Stepwise mutation of a nanobody against FliS

The target was the flagellar export chaperone FliS from Acidobacteriota.

Target sequence: MNAYAKSADAYLTQRIMSASPEQQAALIMEAGQRHLGRSIQALNRNDISGAATSLTRVLDAITEATLRLNYEDGGELVENLEKLYDWWTRELVAAGHLKDAKRLAVVAEQMGDIRQAWEQFHEKKTGAVQGAEPSFGNQVI

Starting nanobody, numbered sequentially along the chain: QLQLVESGGGLVQAGGSMRLSCAASRNVDLLFVGWHRQAPGKQRELVAKIYDTLTIYADSVKGRFTISRDNTKNTVYLQMNSLKVEDTAVYYCAAGTPDSPGSYWGQGTQVTVSS

A model of the two together, with the target as the first chain:
């Protein structure tokens, strides 16, 4: 194993441990979105047990995202995100019971939207904080 | 029944600016509002969305377009700056409610950017 591969692994580990709340939220959304895609694929091939297993992991991801909102000072955004995550939970349970892949796909799209929103928010915040100093941008320089 | 009406489209020179508006027919609790576009022969693509105060932009419009919402007027705006010929498309306003996410679309407004 070369030194570059070890450096990349150490860099990824440090990034996760130092992730901001919005970066952590984006990572949780990514995991949830991935499991929801697996659930939909399982339904499309009539693998009901696999769909239910994957859906359980989506619900776990949403629970984790919700708990992390409780660590932050409240605001209108946090209240609205709590409402959205609660709606996702209820929708996933209902659509999962009905085996409605189309309704699951709507939630998957919204999870992707929230993931991107947190990533873009972080990019904007980091750029503003580093405005007076040289920045490395997309890991260049 | 919720109706979305786009306005503000038209012809503009490359490098110019334009502001699109999307008005909702009544005051309802909207989960999100956003703009999509469809260029001739292309699939419809996301341009920008707003979930309360969280915003999302397509990579192709970041830094040039700004979405904003005026909740007191049930209106969402798309400010488009530094327009390019590639921005030519029919722009659609879309909105969702908690019970029907993604169920409401406007009829579209044409934006044409000339070189």
């Amino acid at each position: 194993m070369n030194a570059y591969a070890k450096s990349a692994d150490a860099y990824l580990t440090q990034r996760i441990m130092s992730a901001s709340p919005e970066q952590q939220a984006a990572l949780i959304m990514e995991a949830g979105q991935r499991h929801l895609g697996r659930s939909i694929q399982a339904l499309n091939r009539n693998d009901i047990s696999g769909a239910a297993t994957s859906l359980t992991r989506v619900l776990d991801a949403i629970t984790e995202a919700t708990l992390r909102l409780n660590y932050e000072d409240g605001g209108e955004l946090v209240e609205n995100l709590e409402k959205l995550y609660d709606w996702w939970t209820r929708e996933l349970v209902a659509a999962g019971h009905l085996k409605d892949a189309k309704r699951l796909a709507v939630v998957a799209e919204q999870m992707g939207d929230i993931r991107q929103a947190w990533e873009q928010f972080h990019e904007k915040k980091t750029g503003a904080v580093q405005g007076a100093e040289p920045s490395f941008g997309n890991q260049v320089i | 029944q919720l109706q979305l009406v786009e306005s503000g489209g038209g012809l503009v020179q490359a490098g110019g600016s334009m502001r699109l508006s999307c008005a909702a027919s009544r005051n309802v609790d909207l989960l999100f509002v956003g703009w999509h576009r469809q260029a001739p022969g292309k699939q419809r693509e996301l341009v920008a969305k707003i979930y309360d105060t969280l915003t999302i932009y397509a990579d192709s419009v970041k830094g040039r377009f700004t979405i904003s919402r005026d909740n007191t007027k049930n209106t969402v705006y798309l400010q488009m700056n530094s327009l390019k010929v590639e921005d030519t498309a029919v722009y659609y306003c879309a909105a969702g409610t908690p019970d029907s996410p993604g169920s409401y679309w406007g009829q579209g407004t044409q934006v044409t950017v000339s070189s």

All structures and effects on binding were computed predictions, presumably reasonable but never measured.

(1) With Asp52→Ser and Thr53→Val in CDR2, the binder's predicted hold on the target was essentially unchanged. Ser52 relieved a like-charge approach to target Glu76 but gave up a hydrogen bond to target Asn80. In a shifted pose, both new side chains rested against target Leu77, which Thr53 had only grazed. Gains and losses may have cancelled, and the starting design remained the incumbent.

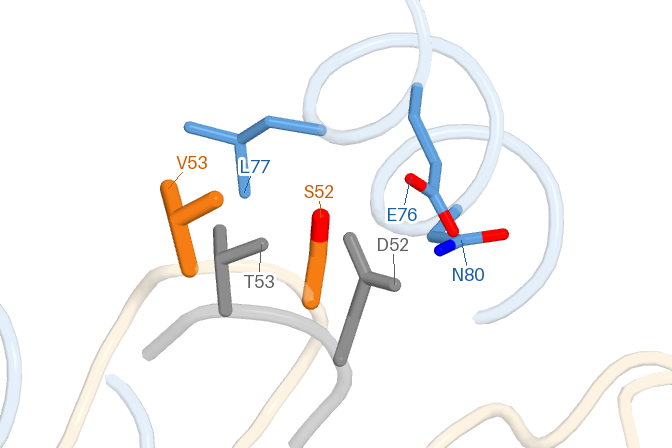
Asp52→Ser and Thr53→Val are shown near target Glu76, Leu77 and Asn80, with old side chains gray, new ones orange and target residues blue. Only one of the repeated predictions is pictured each time, with dashes for its possible hydrogen bonds; the description keeps to bonds found in a majority of the models.

(2) Our calculations indicated that Lys49→Asn in CDR2 with Pro101→Gln in CDR3 strongly disfavored complex formation. Lys49 had formed salt bridges with target Glu109 and Asp113, and Pro101 had lain against target Trp87. The variant could not be placed reliably. Losing the positive charge beside two carboxylates was a plausible cause, although neither mutation was tested alone.

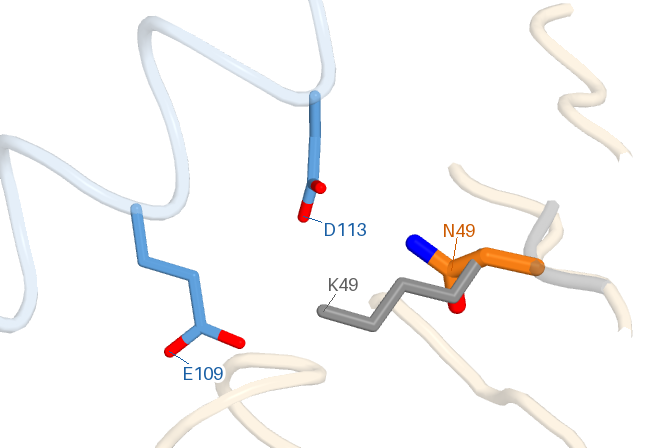
Lys49→Asn is overlaid on the earlier pose beside target Glu109 and Asp113.

(3) The variant carrying Phe32→Asp in CDR1 and Leu54→Phe in CDR2 was dropped, being predicted to bind far worse. Phe32 had only brushed target Gln110, whereas Leu54 had nestled among target Leu77, Ala117 and Trp118. No dependable pose emerged. Exchanging a ring for a charge, crowding a hydrophobic patch, or both could have been responsible.

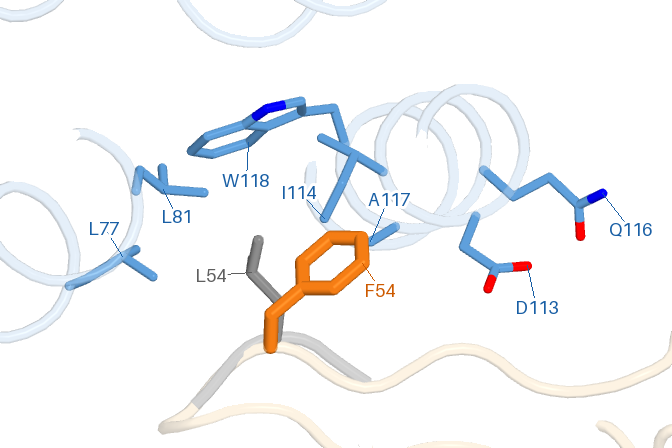
Leu54→Phe is overlaid on the earlier pose among target residues including Leu77, Ala117 and Trp118.

(4) With Tyr51→Arg in CDR2, the modelled hold loosened greatly. Tyr51 had packed against target Leu84, Asp113 and Ile114 and hydrogen-bonded to that aspartate. Arginine might in principle have paired with the carboxylate, but no credible complex resulted, suggesting that this partly hydrophobic site suited a flexible cation poorly.

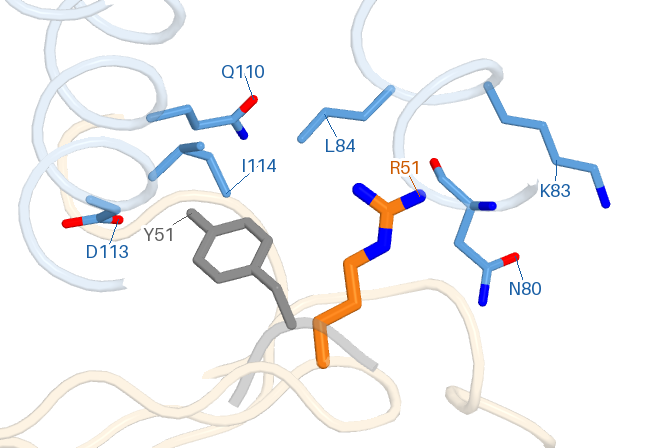
Tyr51→Arg is overlaid on the earlier pose near target Leu84, Asp113 and Ile114.

(5) Calculations indicated that Pro101→Ile favored complex formation, and this variant became the incumbent. Unlike the proline, which had touched target Trp87, Ile101 made no persistent contact. Instead, binder Pro98 packed against that tryptophan and binder Leu30 met target Asn80 and Lys83, while binder Leu31 and Leu54 left target Leu84 and Ala117, respectively. The benefit therefore appeared indirect, perhaps arising from how the loops settled.

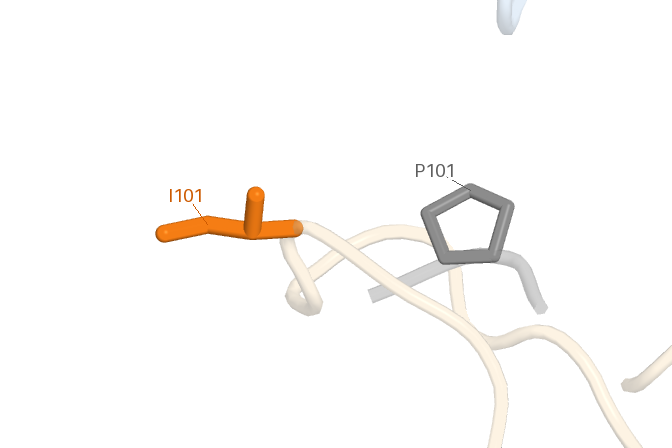
Pro101→Ile is shown with the old binder overlaid on the new pose and no target residue near enough to draw.

(6) The variant combining Thr55→Ile in CDR2 with Pro98→Met in CDR3 was predicted to bind worse and was discarded. Position 55 stayed at the fringe of target Ala117 and Gln120. Met98 kept the packing against target Trp87, formed a backbone hydrogen bond to it and reached target Leu84, but binder Leu30 lost target Lys83. These contacts did not readily explain the decline, though proline's rigidity may have mattered.

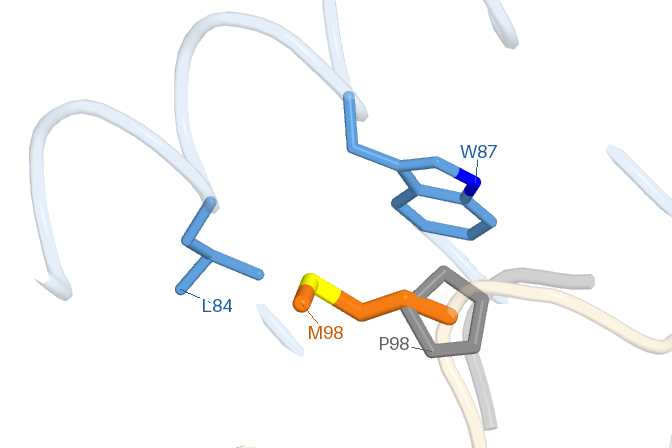
Pro98→Met is shown beside target Leu84 and Trp87.

(7) With Asp52→Gln and Tyr57→His in CDR2, the predicted grip weakened. Gln52 preserved the contacts with target Leu77 and Asn80 without placing a negative charge near target Glu76, and His57 retained the backbone hydrogen bond to target Gln120. The cost may have lain elsewhere, since binder Tyr51 lost its packing against target Asn80 and Leu81, and binder Leu30 parted from target Lys83.

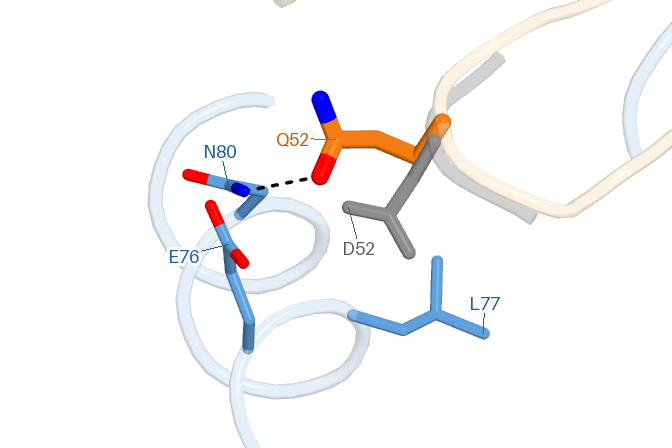
Asp52→Gln is shown with target Glu76, Leu77 and Asn80.

(8) By our calculations, Tyr51→Arg with Thr53→Ser strongly disfavored association. In the incumbent, Tyr51 lay against target Asn80, Leu81 and Leu84 and hydrogen-bonded to the backbone of the first, while Thr53 scarcely reached target Leu77. The variant had no trustworthy pose, echoing the result for arginine alone in variant 4.

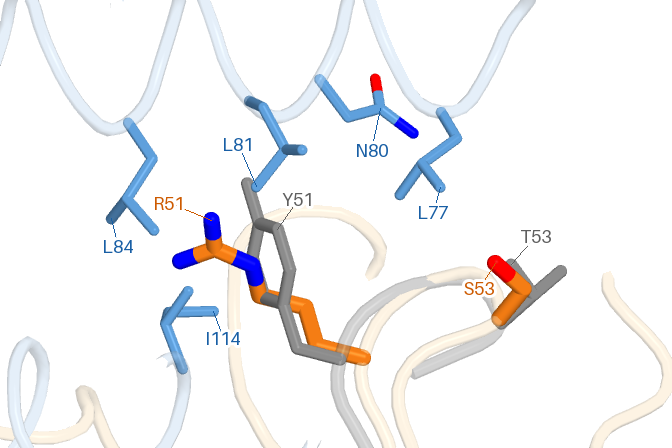
Tyr51→Arg and Thr53→Ser are overlaid on the earlier pose near target Leu77, Asn80, Leu81 and Leu84.

(9) The Phe32→Ser variant was rejected, with far poorer predicted binding. Although peripheral in the starting design, Phe32 sat against target Leu84, Gln110, Asp113 and Ile114 in the incumbent. With serine, the binder adopted a different pose, in which that residue hydrogen-bonded to target Asp60 and Thr63. A small polar group presumably could not replace the ring's broad packing surface.

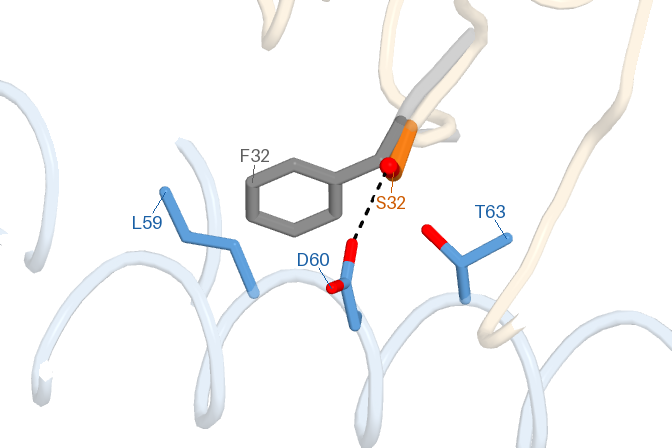
Phe32→Ser is shown near target Leu59, Asp60 and Thr63, with the old binder overlaid on the new pose.

(10) With Tyr51→Trp and Leu54→Phe, the computed hold loosened sharply. Both larger residues kept their packing partners and reached target Ile114, and Phe54 also met target Ala117. However, position 51 lost its hydrogen bond, binder Ile56 left target Ala117, and binder Tyr57 lost its backbone bond to target Gln120. The extra bulk may have displaced the neighboring stretch of CDR2.

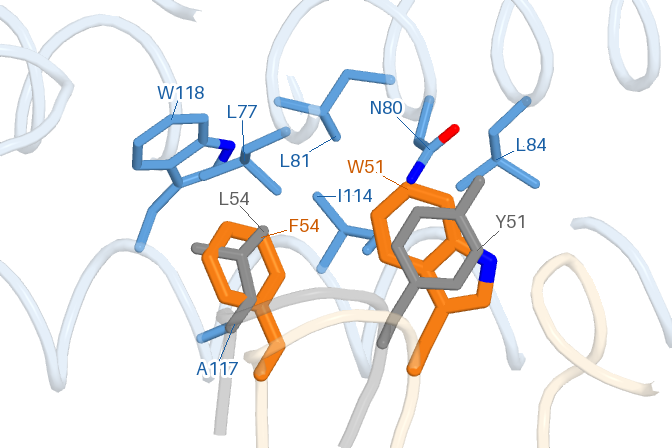
Tyr51→Trp and Leu54→Phe are shown among target residues including Leu77, Leu81, Ile114 and Trp118.

(11) Our calculations indicated that Leu30→Ile in CDR1 with Pro98→Leu disfavored complex formation. Ile30 lost the contacts with target Asn80 and Lys83, while Leu98 leaned on that lysine and met target Trp87 through a backbone hydrogen bond instead of packing. The pose shifted, bringing binder Leu31 to target Leu84 and binder Tyr51 to target Asp113. These gains apparently did not offset the separation of binder Phe32 from target Leu84, Gln110 and Asp113.

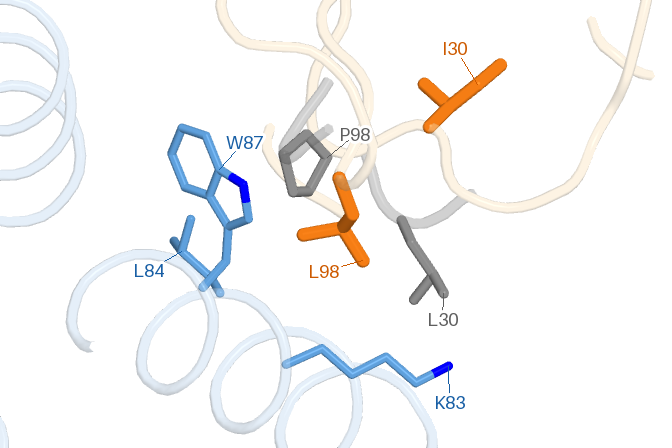
Leu30→Ile and Pro98→Leu are shown near target Lys83, Leu84 and Trp87, with the old binder overlaid on the new pose.

(12) The variant with Asp52→Glu and Ile56→Pro in CDR2 was predicted to bind far worse and was set aside. Asp52 had engaged target Leu77 and Asn80, and Ile56 had covered target Asp113, Gln116 and Ala117. No reliable arrangement was found. Proline may have distorted the backbone, and the longer glutamate may have worsened repulsion from target Glu76.

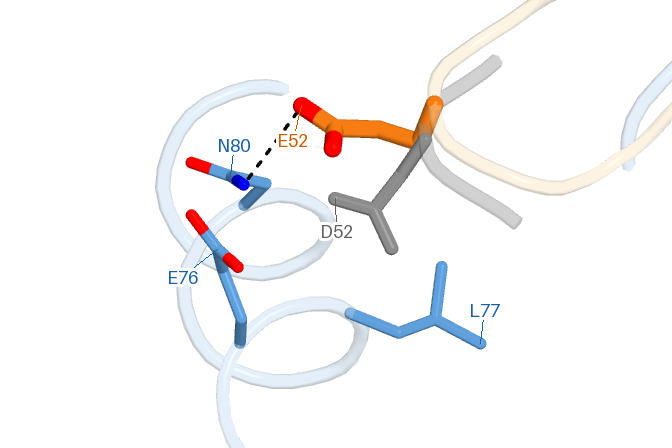
Asp52→Glu is shown with target Glu76, Leu77 and Asn80.

(13) With Tyr51→Lys and Pro98→Tyr, the predicted hold became far weaker. Tyr51 had rested on target Asn80, Leu81 and Leu84, and Pro98 on target Trp87, but the variant's placement was too uncertain to assign new contacts. The result fitted an intolerance of positive charge at position 51, although the CDR3 mutation could also have contributed.

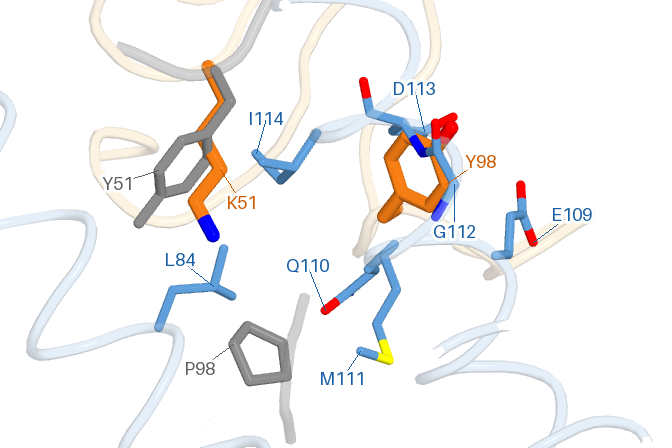
Tyr51→Lys and Pro98→Tyr are overlaid on the earlier pose near target Leu84, Gln110, Asp113 and Ile114.

(14) Calculations indicated that Leu30→His with Tyr51→Phe favored complex formation, and both mutations entered the incumbent. His30 only skimmed target Asn80, whereas leucine had packed against it and target Lys83. Phe51 gave up the hydrogen bond but kept the ring against target Asn80, Leu81 and Leu84. The hydroxyl thus seemed dispensable, but the contacts did not explain the gain, and neither mutation could be credited alone.

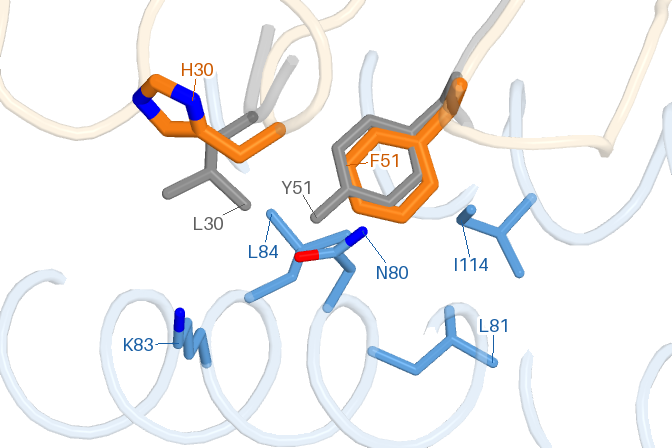
Leu30→His and Tyr51→Phe are shown with target Asn80, Leu81, Lys83, Leu84 and Ile114.

(15) The variant bearing Ile56→Lys and Pro98→Phe was dropped for much weaker predicted binding. Lys56 formed a salt bridge with target Asp113 but abandoned target Gln116 and Ala117, and Phe98 lost touch with target Trp87. The shifted pose brought new contacts, including binder Leu31 with that tryptophan, but binder Lys49 no longer packed against target Asp113, nor binder Leu54 against target Leu77. The added ion pair seemed poor compensation.

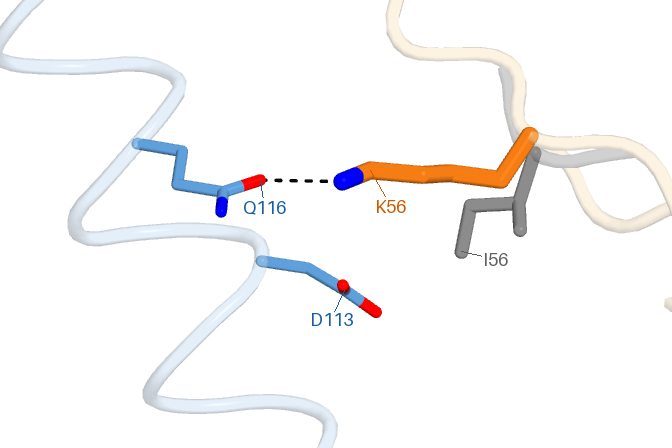
Ile56→Lys is shown beside target Asp113 and Gln116, with the old binder overlaid on the new pose.

(16) With Asp52→Ser and Ile56→Lys, the modelled grip slackened greatly. Ser52 kept a hydrogen bond to target Asn80 but left target Leu77, and Lys56 again traded broad packing for a salt bridge to target Asp113. As the pose moved, binder Leu54 lost target Trp118 and binder Tyr57 lost its bond to target Gln120. The recurrence cast suspicion on Lys56, although it was never tested alone.

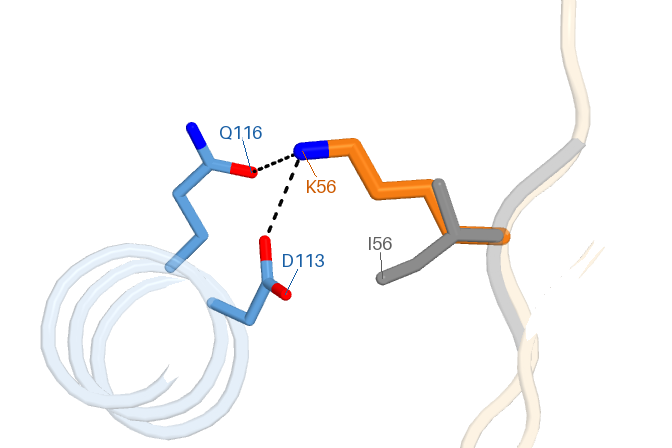
Ile56→Lys is shown near target Asp113 and Gln116, with the old binder overlaid on this variant's pose.

(17) Our calculations indicated that Gly96→Trp with Ile101→Pro, both in CDR3, favored complex formation, and the variant became the incumbent. Where glycine had made no lasting contact, Trp96 lay against target Trp87, Val106 and Gln110. Position 101 had no stable partner before or after reverting to proline. The indole plausibly covered unused surface, although its effect was not separated from that of the reversion.

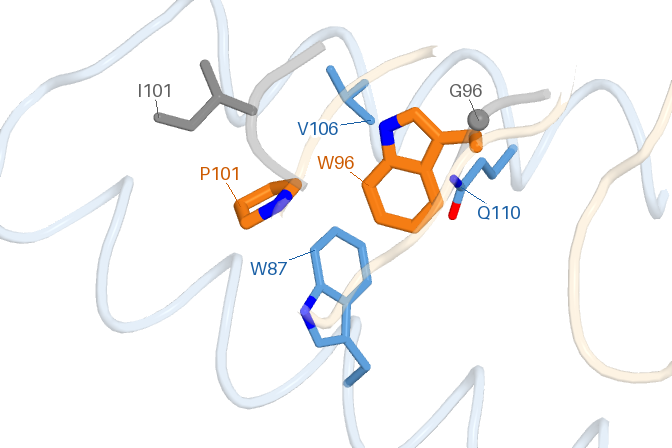
Gly96→Trp and Ile101→Pro are shown with target Trp87, Val106 and Gln110.

Variant 17 was the best design overall, differing from the start by Leu30→His, Tyr51→Phe and Gly96→Trp. It was predicted to bind far better than the starting nanobody, through a confidently modelled interface.

Final sequence: QLQLVESGGGLVQAGGSMRLSCAASRNVDHLFVGWHRQAPGKQRELVAKIFDTLTIYADSVKGRFTISRDNTKNTVYLQMNSLKVEDTAVYYCAAWTPDSPGSYWGQGTQVTVSS

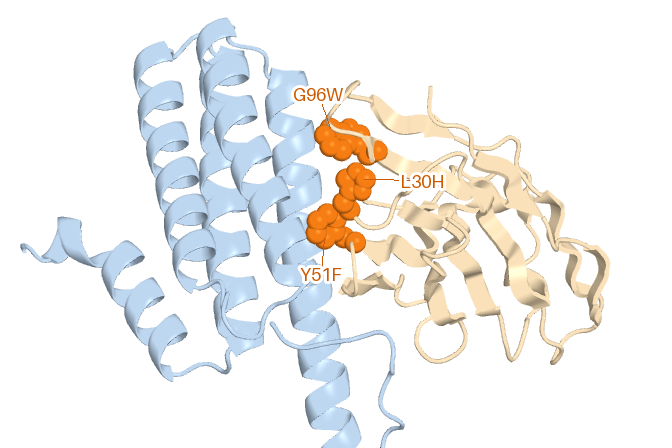
The final complex is shown with the target pale blue, the binder pale orange and the side chains that differ from the start as orange spheres.

Overall, the predictions favored a binder that laid closely fitting hydrophobic side chains across the FliS helices. Binder Phe32 and Phe51 supplied aromatic rings around target Leu84, while Leu54 supplied aliphatic packing against target Leu77 and Trp118, and Ile56 against target Asp113, Gln116 and Ala117. In CDR3, Trp96 and Pro98 both met target Trp87. Polar contacts completed the interface: binder Lys49 paired with target Glu109 and Asp113, framework Lys62 with target Glu123, binder Asp52 with target Asn80, and the backbone of binder Tyr57 with target Gln120.

The predictions argued most directly against serine at binder position 32 and arginine at 51. Paired mutations also cautioned against removing the charge at 49, enlarging 51 and 54 together, placing lysine or proline at 56, and replacing Pro98. Additional contacts were generally not favored when they came at the expense of those made by Phe32 and CDR2.